Researcher: The target is the HTH-type transcriptional repressor KstR2 C-terminal domain-containing protein from Gammaproteobacteria.

Target sequence: MNQAVTMSPSETGRVIDLSSYARFTSTFPLQGEHLYARLFDAHQDIVQTRKQKVAVANLARIFDATFAISAASGFDKMSLRDLSRQADMSMGAIYSCISRKEDIVLMVADIVRQSSELTRQFSLQAASCRAQLEQGLRFHLYASTLLQPWYFFLFFETRSLSDAQQQASKQIELDAIGWFEAQIEEGIASGEFKPLDASMLANTLVVLLEDWYLKPWKYQAGSSRSGSAKQALKQKEKNINAYYASLTAQMARLLAVE

Starting minibinder: NFFFKAFIKAFKFLFKRKKKMIKKAAKRGDGSLKRAYKIAKKAIKKQAAVIMRYADTKEEKKEVKKLTKKFLKDFKKLV

In silico complex, binder last:
């Protein structure tokens, strides 16, 4: 059984709560202001703005605008002038946060990489290999739902860029597959799972996790016409839970004898 | 540093689980103890490297090294 450390929400060391999507969104650190603060800290060689609060606000506007432009007409065609206009920022303010358009790709990859590492580290705390796989699936579904524009951008919008620019997304995917494979292999070695093709099962799980955020029209019907934010969250939770239940049931059949 | 704290927690859970694995292999007596020890050692070293990438201060880096040494020493005692 996974045991989250129970702490006050206002204390440092907030515990990620995977018990529901709503609780996850209230405890996941890599969002909103904290996400951009981490980008500010990680990319000091690029971000010229010295005051963190200013940098955070500017980065938020830049990324919101980037995702909007990318969805409407594709990232490859976006100019920094387009970005300036969409973000309602001067070109000087843009340059205070990024040196060039390609810096955005590096920053998106960094966020998705950090999210993926949190997924793995949280899941390692589960008591069995099966529980680790299940927590990995749930955490990934929750994180990629909350950060959907980031995950979509990295794995869909960058496909028309150079091989060098795609290297980060390819490596992030390979690392995810490798992690699932390692847990499956450990379960086989310990007798928790029957012998099976661990590499193929790991790849299958990652493909299904990606399909969730890359092709939301297949799984998230009905969530766009909710009358309130509360109803929209409830419907989103239902859709995630249904997908998770199907995914784990199919995984369990593949791990079991017969 | 939220990442570091979370990753240290994961490190301690990993240690406990690998310690159990070694003890189970020793109890079986079927020659799997050396392999269990090797697997456990590799897992601890790999996790330590991951945590080191997210350690921001000298104190945090020192903590990882100290825990790694302790965990590996404890595994060796079981062999």
């Amino acid at each position: 059984m996974n045991q989250a450390v129970t702490m006050s929400p206002s204390e440092t060391g907030r515990v990620i709560d995977l018990s529901s999507y709503a609780r996850f969104t209230s405890t996941f650190p890599l969002q909103g202001e904290h996400l951009y603060a981490r980008l500010f800290d990680a990319h000091q060689d690029i971000v010229q703005t010295r005051k963190q609060k200013v940098a955070v606000a500017n980065l938020a506007r830049i990324f919101d605008a980037t995702f909007a432009i990318s969805a409407a007409s594709g990232f490859d065609k976006m100019s920094l002038r387009d970005l300036s206009r969409q973000a309602d920022m001067s070109m000087g303010a843009i340059y205070s946060c990024i040196s060039r358009k390609e810096d955005i790709v590096l920053m998106v990859a960094d966020i998705v990489r950090q999210s993926s590492e949190l997924t793995r580290q949280f899941s390692l705390q589960a008591a069995s290999c099966r529980a680790q796989l299940e927590q990995g699936l749930r955490f990934h579904l929750y994180a990629s739902t909350l950060l959907q524009p980031w995950y979509f951008f990295l794995f869909f919008e960058t496909r028309s860029l150079s091989d060098a620019q795609q290297q980060a997304s390819k490596q992030i995917e390979l690392d995810a597959i490798g992690w699932f494979e390692a847990q499956i292999e450990e379960g086989i070695a310990s007798g928790e799972f029957k012998p099976l093709d661990a590499s193929m099962l790991a790849n299958t799980l990652v493909v299904l996790l990606e399909d969730w955020y890359l092709k939301p029209w297949k799984y998230q019907a009905g969530s766009s016409r909710s009358g309130s934010a509360k109803q929209a969250l409830k419907q989103k939770e239902k859709n995630i839970n249904a997908y998770y239940a199907s995914l784990t049931a199919q995984m369990a059949r593949l791990l079991a004898v017969e | 540093n939220f990442f570091f704290k979370a990753f240290i927690k994961a490190f301690k859970f990993l240690f406990k689980r690998k310690k159990k694995m070694i003890k189970k292999a020793a109890k079986r007596g079927d020659g799997s103890l050396k392999r269990a020890y090797k697997i456990a050692k590799k897992a601890i070293k790999k996790q330590a490297a991951v945590i080191m990438r997210y350690a921001d201060t000298k104190e945090e880096k020192k903590e990882v090294k100290k825990l790694t040494k302790k965990f590996l020493k404890d595994f060796k005692k079981l062999v």

Modeller: The structures and binding changes discussed here are computational predictions, not experimental observations.

Researcher: What happens with Leu14 to Ser, in the binder's first helix?

Modeller: The design is a far better predicted binder and becomes the baseline. Neither leucine nor serine keeps steady contact with the target, so the effect looks indirect. The binder's Ala10 now packs against the target's Gln125, and its Met21 against Glu186 and Ser190, while its Phe3 leaves the target's Gln114. The smaller side chain may let the helix settle differently.

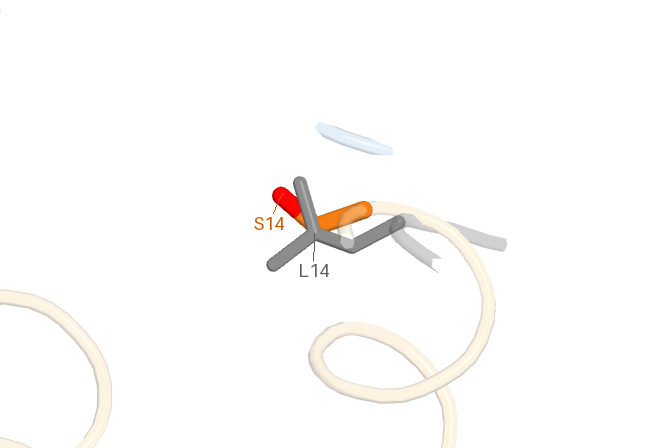
Binder Leu14 to Ser, with the old side chain gray and the new one orange; target residues, blue in the close-ups, are too distant to appear here. Only one of the repeated predictions is pictured each time, with dashes for its possible hydrogen bonds; the discussion ignores those that don't recur across predictions.

Researcher: And Lys5 to Asn, in the same helix?

Modeller: That swap is predicted to be harmless but no help, so Lys5 stays. Neither side chain has a lasting contact with the target, which probably explains why losing the charge matters little.

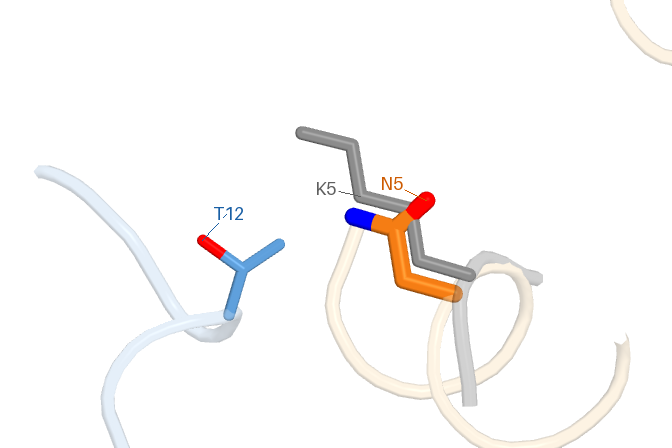
Binder Lys5 to Asn, shown with the target's Thr12.

Researcher: What about Phe2 to Trp together with Ala6 to Phe, both early in that helix?

Modeller: This design is more likely to bind, by the model, and both swaps enter the baseline. Phe2 rested only on the target's Pro29. Tryptophan keeps that contact, extends to Glu11, Thr12, Ile16 and Leu118, and hydrogen-bonds to the backbone of Glu11, something a phenylalanine ring has no NH for. Ala6 had no steady partner, whereas Phe6 lies against the target's Leu118, Gln121 and Phe122. Both larger rings plausibly bury more nonpolar surface, but their contributions can't be separated.

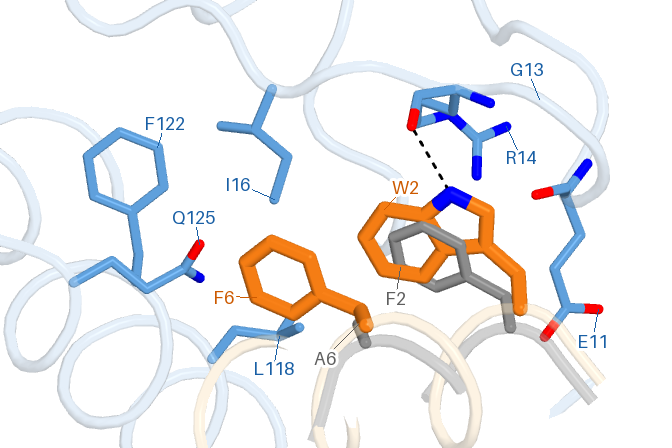
Binder Phe2 to Trp and Ala6 to Phe, with target residues including Glu11, Ile16, Leu118 and Phe122.

Researcher: How does Arg35 to Gln fare, in the second helix?

Modeller: It is about as likely to bind, by the model, and Arg35 is retained. Arginine and glutamine both lean on the target's Ala189, so that contact seems to need no positive charge.

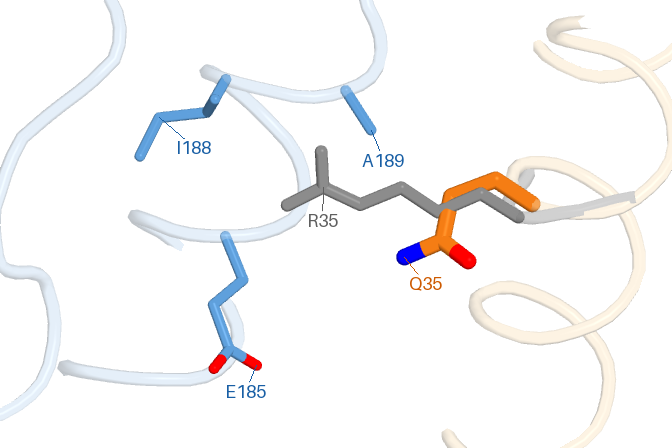
Binder Arg35 to Gln, with the target's Glu185, Ile188 and Ala189.

Researcher: Further along that helix, what does Tyr54 to Asn do?

Modeller: It makes a poorer predicted binder, and the baseline keeps tyrosine. The ring packs against the target's Gln114, whereas asparagine gives that up and hydrogen-bonds to Glu117. The new bond apparently doesn't repay the lost packing, perhaps because both partners could bond to water instead.

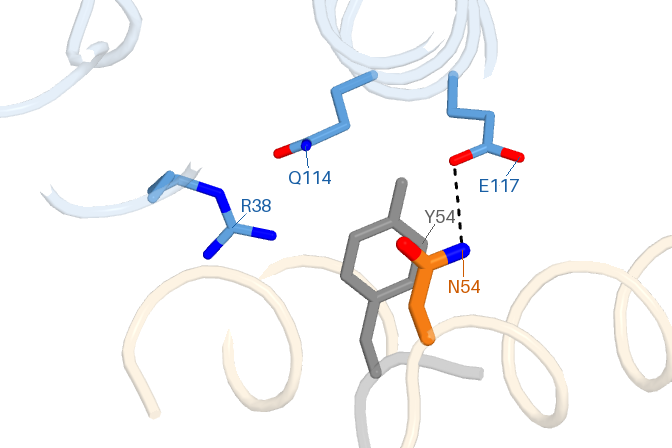
Binder Tyr54 to Asn, with the target's Arg38, Gln114 and Glu117.

Researcher: What about Phe13 to Asn, in the first helix?

Modeller: The swap is predicted to be very harmful, so Phe13 remains. Its ring covers the target's Gln125 and Ala126. Asparagine still touches Gln125 and adds a hydrogen bond to it, but misses Ala126. Elsewhere, the binder's Trp2 loses the target's Leu118, and its Arg17 loses a salt bridge to Glu186. I infer that the broad ring helps seat the whole helix in a way a small amide cannot.

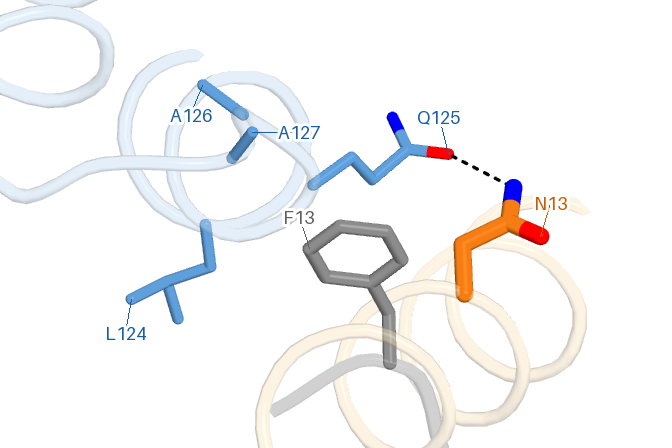
Binder Phe13 to Asn, with the target's Leu124, Gln125, Ala126 and Ala127.

Researcher: Suppose Phe3 to Tyr in the first helix is combined with Tyr54 to Glu in the second.

Modeller: The pair is predicted to be harmless, with no real gain, and neither swap is carried forward. Tyr3 preserves the phenylalanine's contacts with the target's Pro29, Arg38 and Leu118, and adds His34. Glu54 trades packing on the target's Gln114 for a salt bridge with Arg38. That bridge may compensate for the missing ring better than asparagine's hydrogen bond does, or a gain at one position may hide a loss at the other.

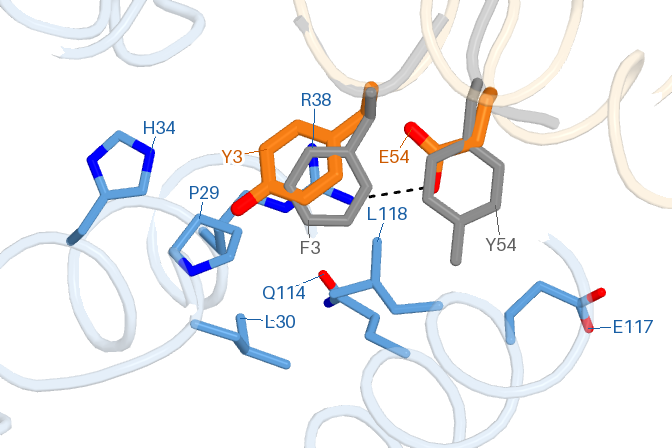
Binder Phe3 to Tyr and Tyr54 to Glu, with target residues including Pro29, His34, Arg38 and Gln114.

Researcher: And Arg17 to Leu in the first helix, with Arg53 to Tyr in the second?

Modeller: That design is less likely to bind, by the model, so both arginines stay. Arg17 touches the target's Ala127 and Ser128, hydrogen-bonds to the Ala127 backbone and forms a salt bridge with Glu186. Leucine retains only the packing on Ala127. Tyr53 loses the arginine's salt bridge to the target's Glu117 and finds no steady replacement. The binder's Arg28 gains a hydrogen bond to the target's Ser190 backbone, evidently not enough. The lost polar contacts are a likely cause, though either swap could be responsible.

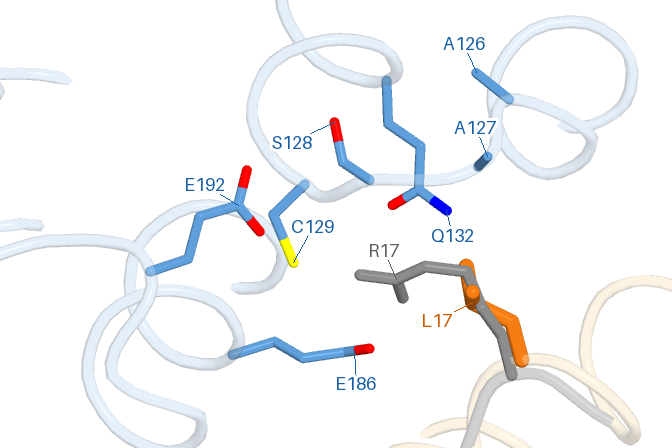
Binder Arg17 to Leu, with target residues including Ala127, Ser128 and Glu186.

Researcher: What comes of Phe3 to Leu with Lys18 to Phe, both in the first helix?

Modeller: The result is a much poorer predicted binder, and the baseline stands. Leu3 holds the target's Leu118 but no longer reaches Pro29 or Arg38. Phe18 merely rests against the target's Glu186, where lysine made a salt bridge. The binder's Trp2 also loses Ile16, its Phe13 loses Ala126, and its Arg17 loses the bond to the Ala127 backbone. Both the smaller side chain and the missing charge could loosen the helix, so I can't blame just one.

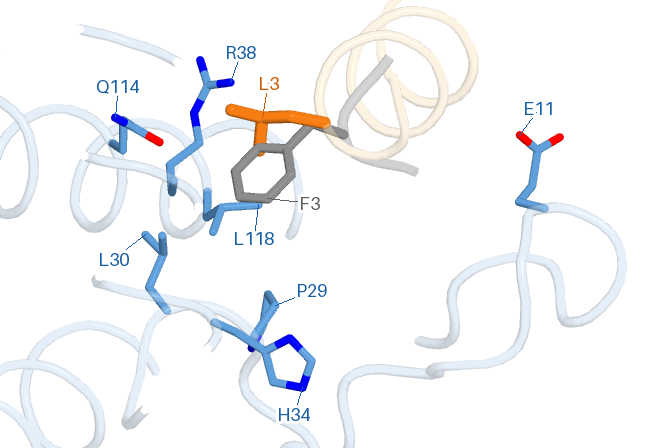
Binder Phe3 to Leu, with target residues including Pro29, Arg38 and Leu118.

Researcher: What about Ser14 to Leu, along with Asp74 to Asn in the third helix?

Modeller: Together they are predicted to be harmful, and neither is kept. At position 14, either side chain only grazes the target's Leu124, and position 74 has no steady target contact before or after. Yet the binder's Met21 loses the target's Glu186 and Ser190, the very contacts that appeared with serine, and its Phe13 loses Ala126. Since Leu14 to Ser was favorable alone, the returning leucine is the likelier cause, although an effect of Asn74 isn't excluded.

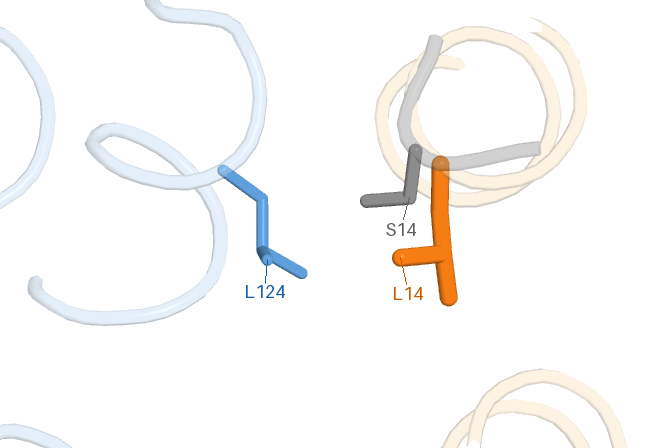
Binder Ser14 to Leu, with the target's Leu124.

Researcher: How about Arg17 to Gln by itself?

Modeller: It is neither a better nor a poorer predicted binder, so the baseline keeps arginine. Glutamine preserves the packing and backbone hydrogen bond at the target's Ala127, while dropping the Ser128 contact and the Glu186 salt bridge. That bridge therefore looks dispensable. The earlier setback with Leu17 and Tyr53 more likely reflects the lost backbone bond, the loss of Arg53, or both.

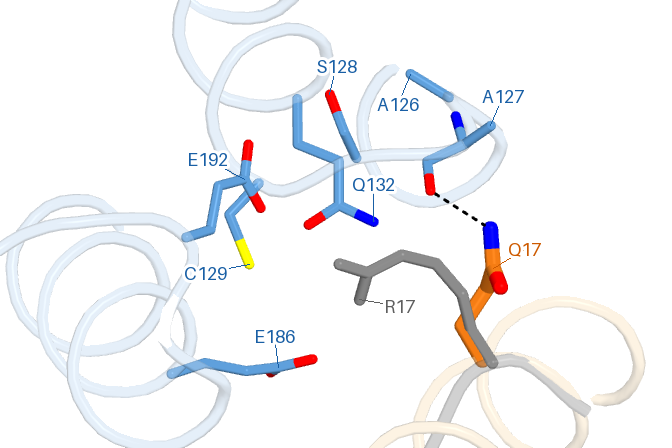
Binder Arg17 to Gln, with target residues including Ala127, Ser128 and Glu186.

Researcher: And Trp2 to Tyr combined with Lys18 to Leu?

Modeller: By the model, this design is less likely to bind, and both swaps are dropped. Tyr2 touches only the target's Pro29, giving up the tryptophan's wider packing and its bond to the Glu11 backbone. Leu18 sits against the target's Glu186 but cannot pair with its charge. The binder's Arg17 picks up Gln132 while losing Ser128 and the Ala127 backbone bond, and its Phe13 loses Ala126. Either swap could account for the decline.

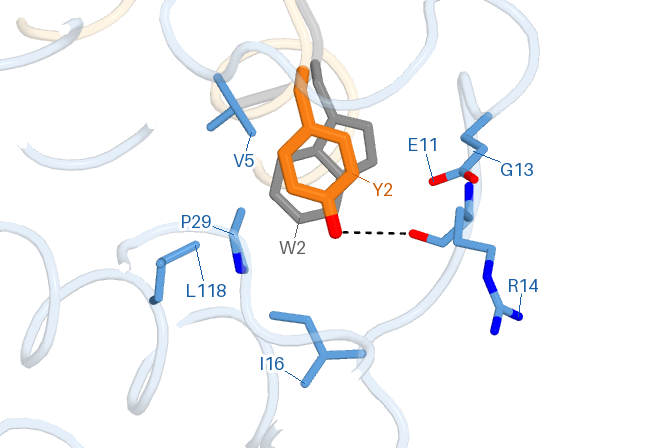
Binder Trp2 to Tyr, with target residues including Glu11, Ile16, Pro29 and Leu118.

Researcher: What does Tyr54 to Thr do?

Modeller: It is predicted to be harmful, so tyrosine stays. The short threonine loses the packing on the target's Gln114 and makes no other steady contact, and the binder's Phe13 slips from Ala126. Taken with asparagine and glutamate, this suggests position 54 needs enough reach either to pack on Gln114 or, possibly, to pair with Arg38.

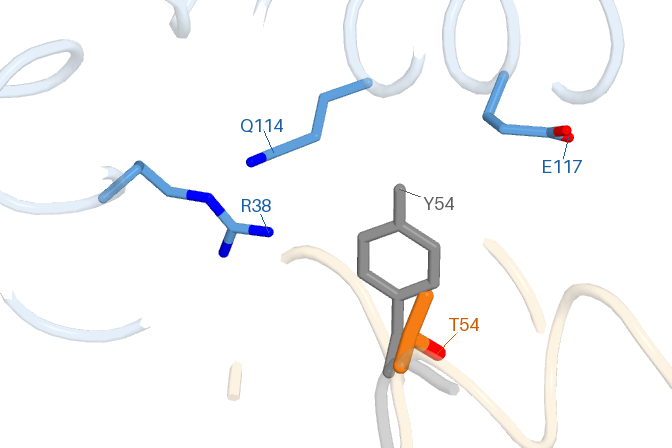
Binder Tyr54 to Thr, with the target's Arg38, Gln114 and Glu117.

Researcher: What about Gln47 to Leu, in the second helix?

Modeller: That gives a poorer predicted binder, and Gln47 is retained. Glutamine hydrogen-bonds to the target's Gln121, while leucine cannot and packs against Leu124 instead. Here the polar partnership seems worth more than an added hydrophobic contact.

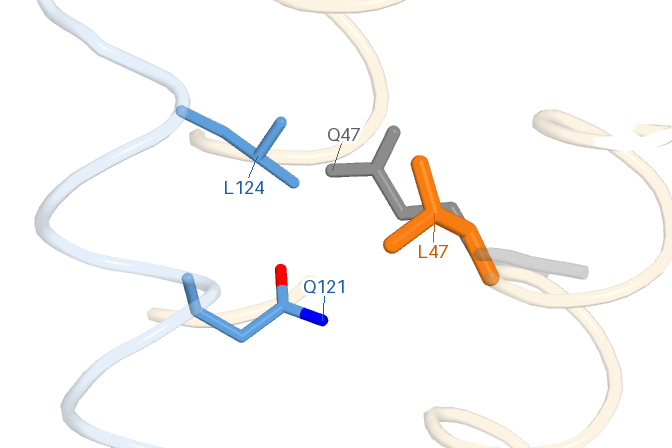
Binder Gln47 to Leu, with the target's Gln121 and Leu124.

Researcher: And Phe3 to Arg?

Modeller: The design is far less likely to bind, by the model, so Phe3 stays. Arginine abandons the ring's packing on the target's Pro29, Arg38 and Leu118, and brings a positive charge close to Arg38. The binder's Trp2 also loses the target's Ile16. Lost packing and charge repulsion probably both contribute. This fits the paired designs, where tyrosine at this position was tolerated and leucine accompanied a large drop.

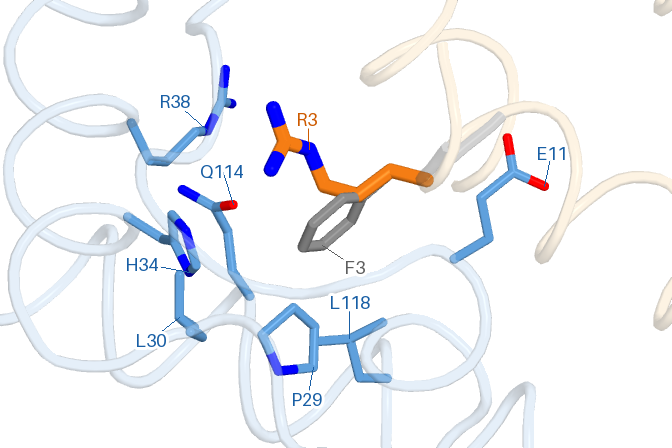
Binder Phe3 to Arg, with target residues including Pro29, Arg38 and Leu118.

Researcher: Which design comes out best overall?

Modeller: The one carrying Leu14 to Ser, Phe2 to Trp and Ala6 to Phe. It is a far better predicted binder than the starting design, and its modelled interface is a confident one.

Final sequence: NWFFKFFIKAFKFSFKRKKKMIKKAAKRGDGSLKRAYKIAKKAIKKQAAVIMRYADTKEEKKEVKKLTKKFLKDFKKLV

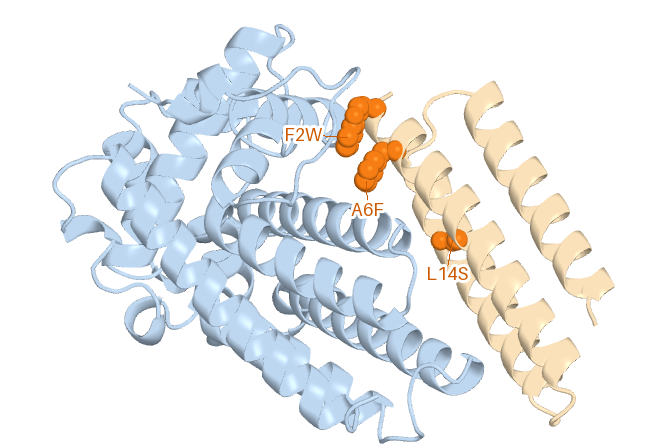
The whole final complex, with the target pale blue, the binder pale orange and the side chains that differ from the start as orange spheres.

Researcher: So what does this target want from a binder?

Modeller: The predictions favor aromatic side chains along the binder's first helix. Trp2, Phe3 and Phe6 gather around the target's Leu118, with Trp2 also bonding to the Glu11 backbone, and Phe13 covers Gln125 and Ala126. The binder's Phe7 joins that cluster but was never varied. Position 14 does better with small serine than with leucine, apparently indirectly.

Polar groups are favored at particular spots. Binder position 17 seems to want a hydrogen-bond donor for the target's Ala127 backbone, either arginine or glutamine, and Gln47 suits the target's Gln121. The binder's Lys18 and Arg53 pair with Glu186 and Glu117 respectively and look worth keeping, though they were only changed alongside other swaps. Position 54 favors tyrosine, with glutamate a possible alternative.

The predictions argue against a positive charge at binder position 3 beside the target's Arg38, against leucine at 47, and against replacing the rings at 13 or 54 with short, neutral polar side chains, even when those gain a hydrogen bond.